The target is the CHC2 zinc finger domain-containing protein from Eubacterium callanderi.

Target sequence: MTTKEKADLIKASLTMRELLGMYGLARNSRHNRIPCPIHDGKDRNFSFTDFGFKCFVCGAEGGLVHFVELYRGLSFEAALEEINGRFRLWEDYPELESVESSRNQHKKDS

Starting minibinder: MTVKELAEELAELLNGREESPAEIKAITLAYLERNGASDSDSIKILWDAAQALYKAGHEANEDIEDVLNEIINEIAQ

Backbone model:
Amino acid sequence: MTTKEKADLIKASLTMRELLGMYGLARNSRHNRIPCPIHDGKDRNFSFTDFGFKCFVCGAEGGLVHFVELYRGLSFEAALEEINGRFRLWEDYPELESVESSRNQHKKDS
Amino acid sequence: MTVKELAEELAELLNGREESPAEIKAITLAYLERNGASDSDSIKILWDAAQALYKAGHEANEDIEDVLNEIINEIAQ
């Protein structure tokens, strides 16, 4: 899969709350507003929807993969792989390509 | 009116309201329709209105922000 296809699958498969949950963020918050983990703020200026986030203090904003880039200090490609390590959305085993046609794991509902 | 002006007006309309989530949603959707906001503009208006409500500081506004975020999710779906 291309990096674009991996990013599209992440967007189709996960919400921001689920993604934040892999880092222990937003677990006990019933609201879509937490202290910003990017600039380590005290006030709840980090707001998120199912599809993205925005901090109204430091200006950090973007989608699911970009959150991981900023929070972890990773390249785009490394962020994709960190997300897949937790959620197992695709398989990275080249020796399995010959049987890949029998695999139907690209579901949008999760 | 600009997106910024619409967001400020919407925040003033909603500020401190203790009505149910369904009533807040109905007021908000009617506001967006009345002003002819496109889906793209509605998302921007809702983001900025939620921030204005947060800054206004009423405790009830956190529940209103959740309603605005729900509408964004429905539009972006």

All structures and outcomes here are computed predictions, and real binding may differ.

What does Trp47Thr do? The binder's Trp47, on helix 3, lies against target residues Ser47, Phe48, Thr49, Phe53, Lys54 and Phe56.

Result: The mutation is predicted to be severely damaging, and the binder cannot be placed reliably. Threonine is probably too small to cover this broad, partly aromatic patch.

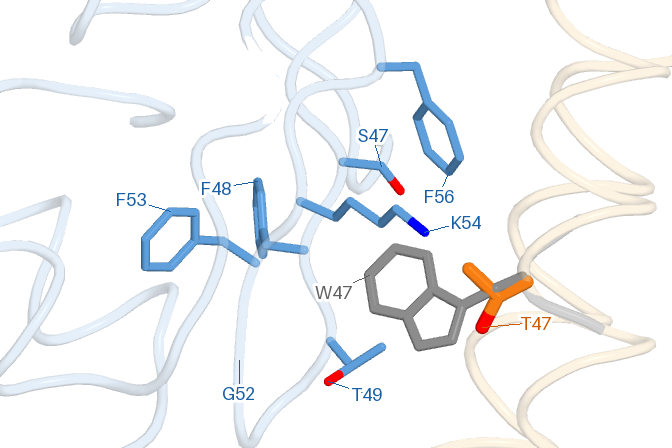
Trp47Thr overlaid on the parent's pose near target Phe48, Phe53 and Phe56, with the old side chain gray, the new one orange and target residues blue. The close-ups each come from a single predicted structure, whose polar contacts are dashed; some don't hold up in repeat predictions, and the text doesn't count them.

How do Glu62Leu and Glu65Met fare together? On helix 4, Glu62 hydrogen-bonds to the target's His31 and forms a salt bridge with its Arg44, while Glu65 pairs with its Arg33.

Result: The pair scores far below the parent sequence, with no trustworthy binding pose. Removing two acids beside these arginines is the likely cause, though their shares cannot be separated.

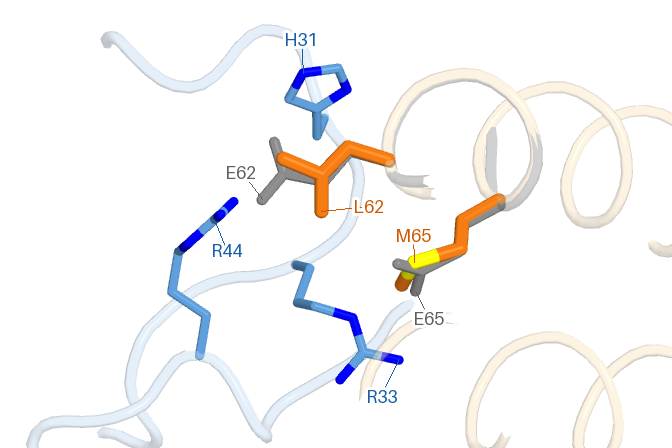
Glu62Leu and Glu65Met overlaid on the parent's pose, with target His31, Arg33 and Arg44.

What about Lys44Ser with Asn69Leu? The binder's Lys44 has no consistent contact, and its Asn69 only grazes target Asn32, Ser47, Phe48 and Thr49.

Result: This step is predicted to be advantageous and becomes the parent sequence. Ser44 makes no lasting contact either, while Leu69 rests on target Asn32 and Thr49. Better nonpolar packing may help, but neither mutation is tested alone.

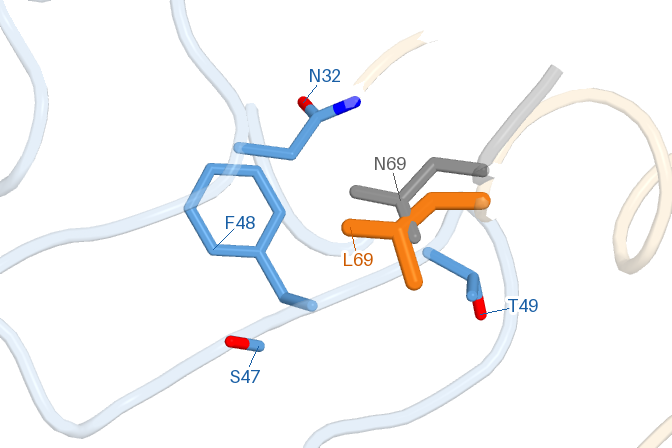
Asn69Leu with target Asn32, Ser47, Phe48 and Thr49.

What happens with Gln51Glu? Gln51, on helix 3, hydrogen-bonds to the target's Arg33 and leans on its Phe56.

Result: The variant scores far above the parent sequence and replaces it. Glu51 still meets Phe56 and now forms a salt bridge with target Lys54. The binder's Tyr54 also reaches target Asn45 and Phe56, and its Asp63 pairs with target Arg30. Adding negative charge with little change in shape seems to suit this basic surface.

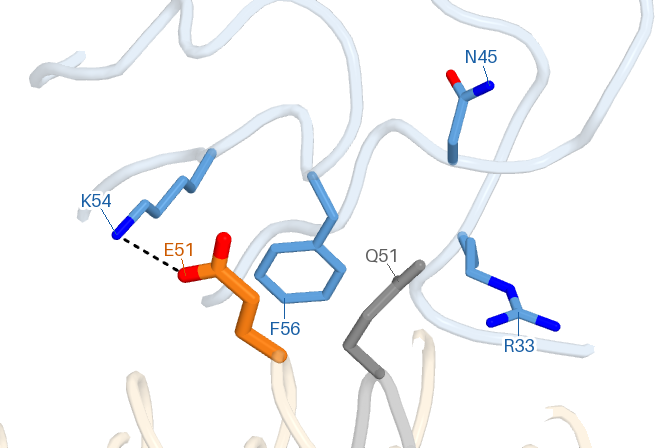
Gln51Glu with target Arg33, Lys54 and Phe56.

How does the design respond to Glu51Leu plus Glu62Lys? Glu51 touches target Lys54 and Phe56, and Glu62 now engages target His31, Arg33 and Arg44.

Result: The combination is predicted to be highly damaging, leaving the pose uncertain. Losing both acids and putting a lysine near arginines plausibly turns attraction into repulsion.

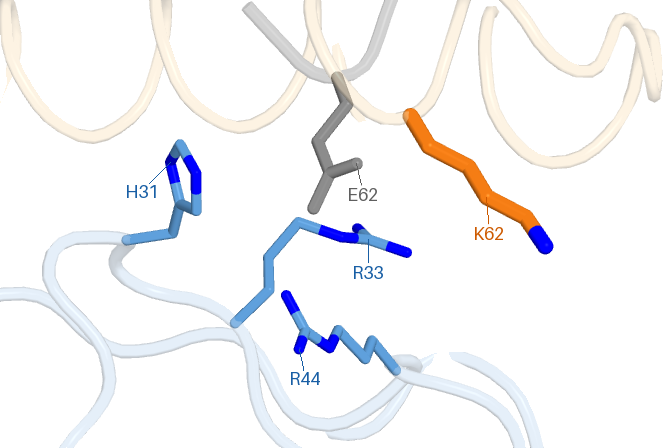
Glu62Lys with target His31, Arg33 and Arg44.

What comes of Tyr54Leu and Glu65Asp? The binder's Tyr54 sits against target Arg33, Asn45 and Phe56, and Glu65 pairs with that same arginine.

Result: This variant scores far below the parent sequence. Both new residues keep their partners, but the binder's Trp47 loses target Phe48, and Glu51 loses its bridge to target Lys54. The smaller side chains may shift how the binder sits.

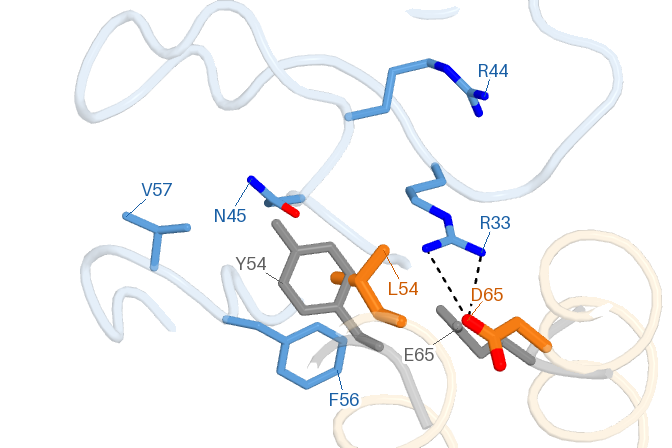
Tyr54Leu and Glu65Asp with target Arg33, Asn45 and Phe56.

What is the effect of Glu65Gln? It removes the charge behind Glu65's salt bridge to target Arg33.

Result: The mutation is predicted to be tolerated, with no real change, and the parent sequence stays. Gln65 lies against Arg33. The binder's Glu62 also loses its bridge to that arginine, but its Asp66 forms one, which may compensate.

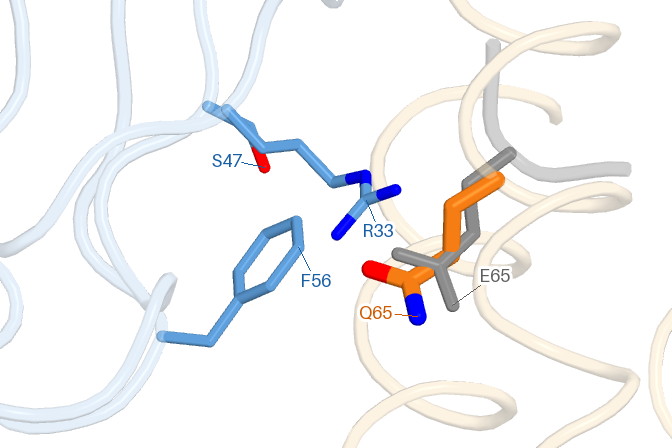
Glu65Gln with target Arg33, Ser47 and Phe56.

What does Ala50His change? Ala50, on helix 3, just brushes the target's Phe56.

Result: Heavy damage is predicted. His50 hydrogen-bonds to target Ser47 and contacts Phe56, yet the binder's Glu62 and Asp63 lose their bridges to target Arg44 and Arg30. Although other contacts appear, the bulky ring probably nudges helix 4 away from these partners.

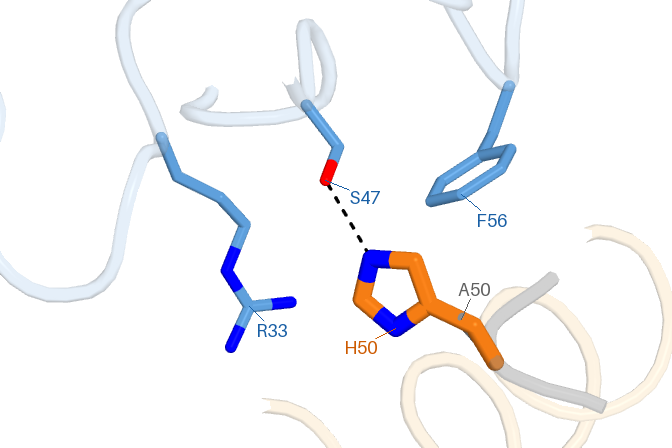
Ala50His with target Arg33, Ser47 and Phe56.

How does Glu65Lys compare? It reverses the charge of the residue paired with target Arg33.

Result: It scores below the parent sequence. Lys65 leaves Arg33 and only skims target Phe56, while the binder's Tyr54 also loses the arginine. Asp66 again picks up a salt bridge there, so the difference from glutamine is likely the unwelcome positive charge.

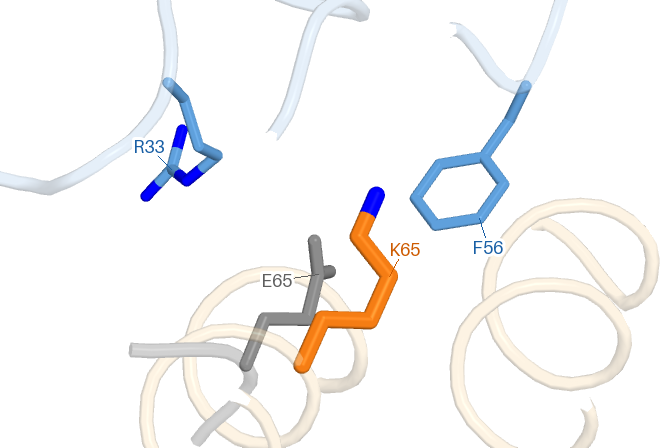
Glu65Lys with target Arg33 and Phe56.

What happens with Tyr54Arg? The tyrosine contacts the target's Arg33, Asn45 and Phe56.

Result: This mutation is predicted to be damaging. Arg54 stays against Arg33 and Phe56 and hydrogen-bonds to Asn45, but repulsion from Arg33 may outweigh that bond. Since leucine also appeared in a poorer variant, the aromatic ring itself may matter.

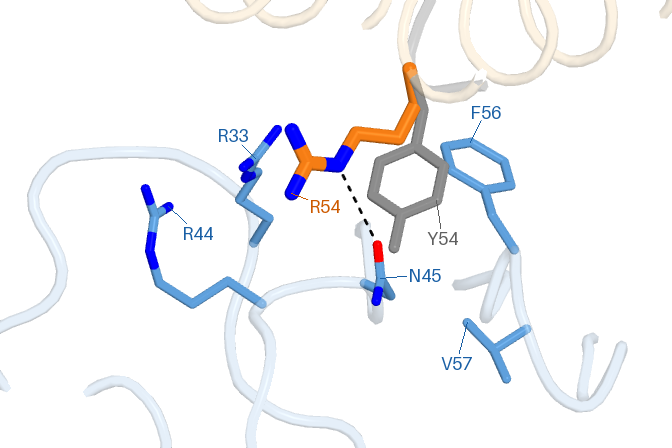
Tyr54Arg with target Arg33, Asn45 and Phe56.

And Asn73Met? Asn73, on helix 4, touches the target's Asp50 and hydrogen-bonds to its backbone.

Result: The variant scores far below the parent sequence and has no dependable pose. Methionine cannot replace the amide's hydrogen bond, which probably holds this end of the helix to the target's loop.

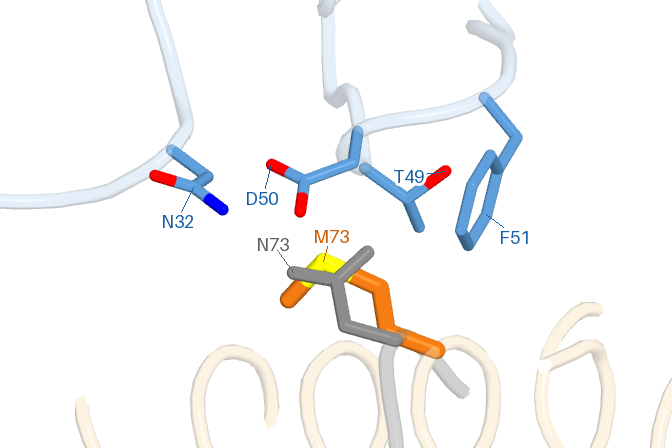
Asn73Met with target Thr49, Asp50 and Phe51.

What does Asp66Tyr bring? Asp66, also on helix 4, hydrogen-bonds to target His31 and the backbone of target Asn32.

Result: The mutation is predicted to be advantageous and is carried forward. Tyr66 lies across both residues, and the binder's Glu62 and Asp63 now hydrogen-bond to His31, though Asp63 gives up target Arg30. The ring likely covers more of the loop while its neighbors supply the polar contacts.

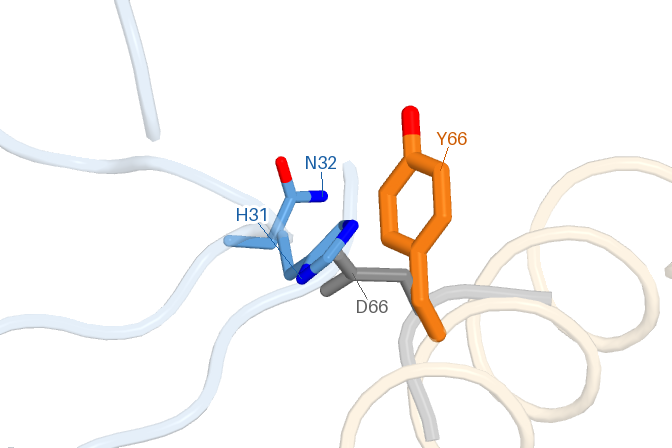
Asp66Tyr with target His31 and Asn32.

How does Ala76Gln fare? Ala76, near the binder's C-terminus, rests on target Phe51.

Result: It is predicted to be tolerated, scoring about level with the parent sequence, and is not kept. Gln76 touches the same ring, suggesting that extra length fits but adds little.

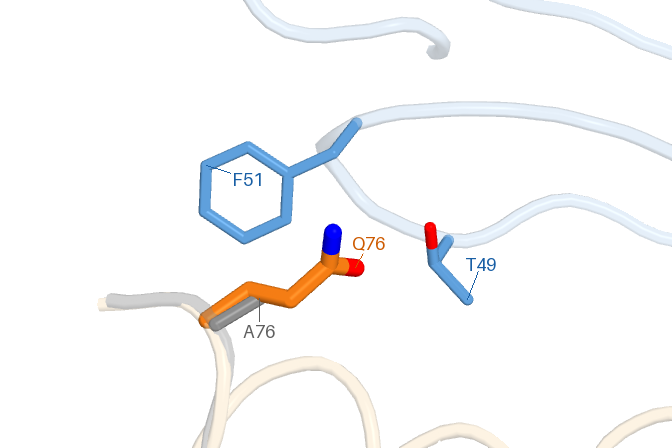
Ala76Gln with target Thr49 and Phe51.

What about Glu65Ile with the reversion Tyr66Asp? Glu65 pairs with target Arg33, and Tyr66 covers target His31 and Asn32.

Result: Together they score below the parent sequence. Ile65 touches Arg33 without a salt bridge, and Asp66 hydrogen-bonds to His31, which the binder's Glu62 no longer contacts. Giving up the tyrosine probably contributes, while isoleucine's role is unclear.

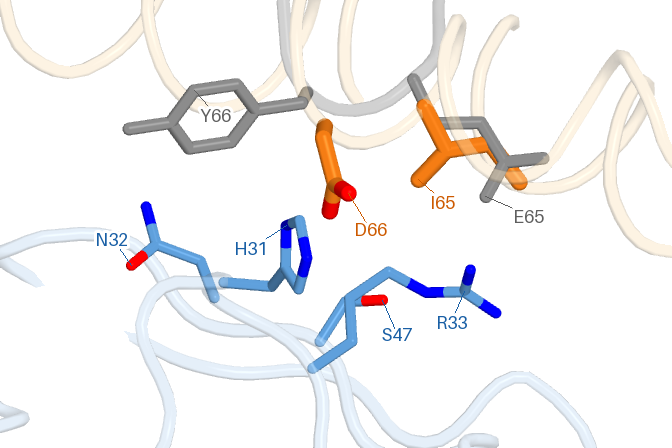
Glu65Ile and Tyr66Asp with target His31, Asn32 and Arg33.

What follows from Glu62Tyr? Glu62 now forms salt bridges with target Arg30 and Arg44, hydrogen-bonds to His31 and touches Arg33.

Result: The change is predicted to be damaging. Tyr62 lies against His31 and Arg33, but the salt bridges and hydrogen bond are gone. Packing apparently cannot substitute for them.

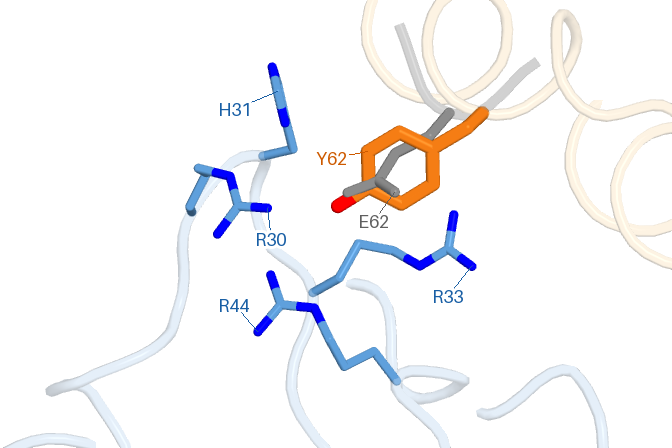
Glu62Tyr with target Arg30, His31, Arg33 and Arg44.

How does Glu62Gln compare? It puts an amide of similar size where the glutamate meets those target arginines and His31.

Result: Gln62 scores below the parent sequence and retains only the contact with Arg33. With shape nearly unchanged, the missing charge is the likely reason.

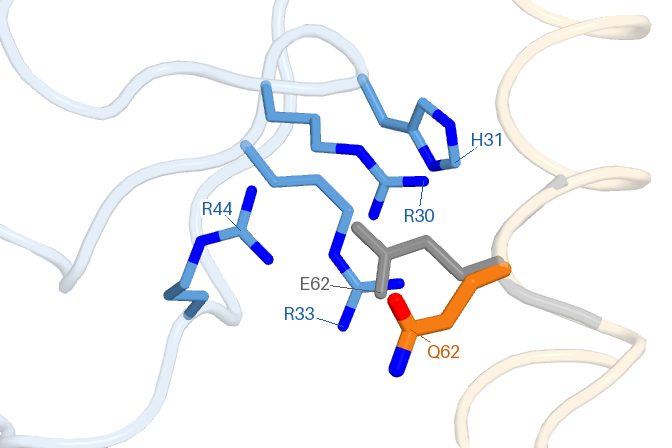
Glu62Gln with target Arg30, His31, Arg33 and Arg44.

What do Glu62Lys and Leu69Met do together? Glu62 sits among the target's arginines, and Leu69 rests on its Thr49.

Result: The pair is predicted to be very damaging. Met69 keeps Thr49, whereas Lys62 has no stable partner. Charge reversal is the stronger suspect, though methionine may contribute.

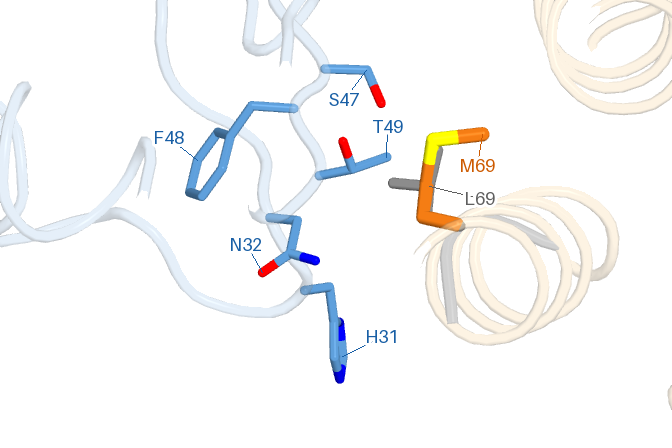
Leu69Met with target Asn32, Ser47 and Thr49.

What happens with Glu51Gly and Glu65Ala? These glutamates pair with target Lys54 and Arg33, respectively, and Glu51 also touches target Phe56.

Result: The variant scores below the parent sequence. Gly51 hardly reaches Phe56, and Ala65 has no regular contact. The lost salt bridges probably hurt, and glycine may also loosen helix 3.

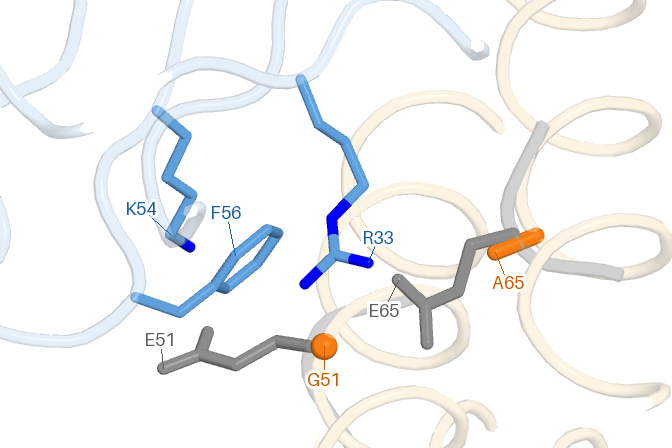
Glu51Gly and Glu65Ala with target Arg33, Lys54 and Phe56.

The best design carries Lys44Ser, Gln51Glu, Asp66Tyr and Asn69Leu. It scores far above the starting minibinder, with a confidently predicted interface.

Final sequence: MTVKELAEELAELLNGREESPAEIKAITLAYLERNGASDSDSISILWDAAEALYKAGHEANEDIEYVLLEIINEIAQ

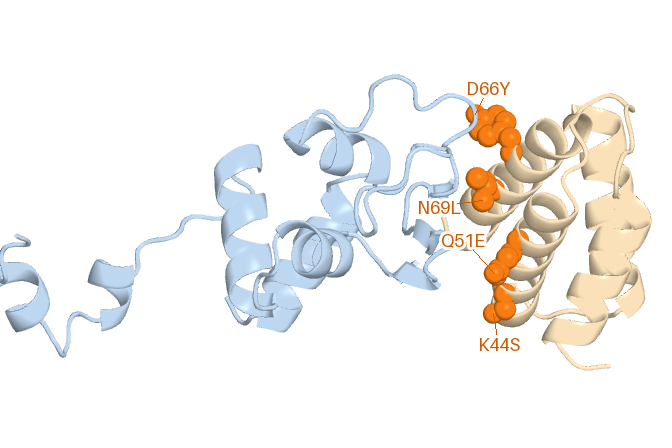
The final complex, with the target pale blue, the binder pale orange and side chains that differ from the start as orange spheres.

For this target, the predictions favor aromatic packing flanked by acids. On binder helix 3, that means tryptophan at 47 over the target's strands and Phe56, glutamate at 51 for target Lys54, and tyrosine at 54 beside target Arg33. Position 50 appears best left small.

On helix 4, they favor glutamate at 62 for target Arg30 and Arg44, tyrosine at 66 over target His31 and Asn32, and asparagine at 73 for the backbone of target Asp50. Leu69, supported only as part of a double mutation, joins Ile72 against target Thr49. Positions 65 and 76 are more forgiving, each accepting glutamine.

The changes the predictions discourage are shrinking Trp47, crowding position 50, removing the charge at 51 or 62, losing Asn73's hydrogen bond, and placing positive side chains at 54, 62 or 65, where they face the target's arginines.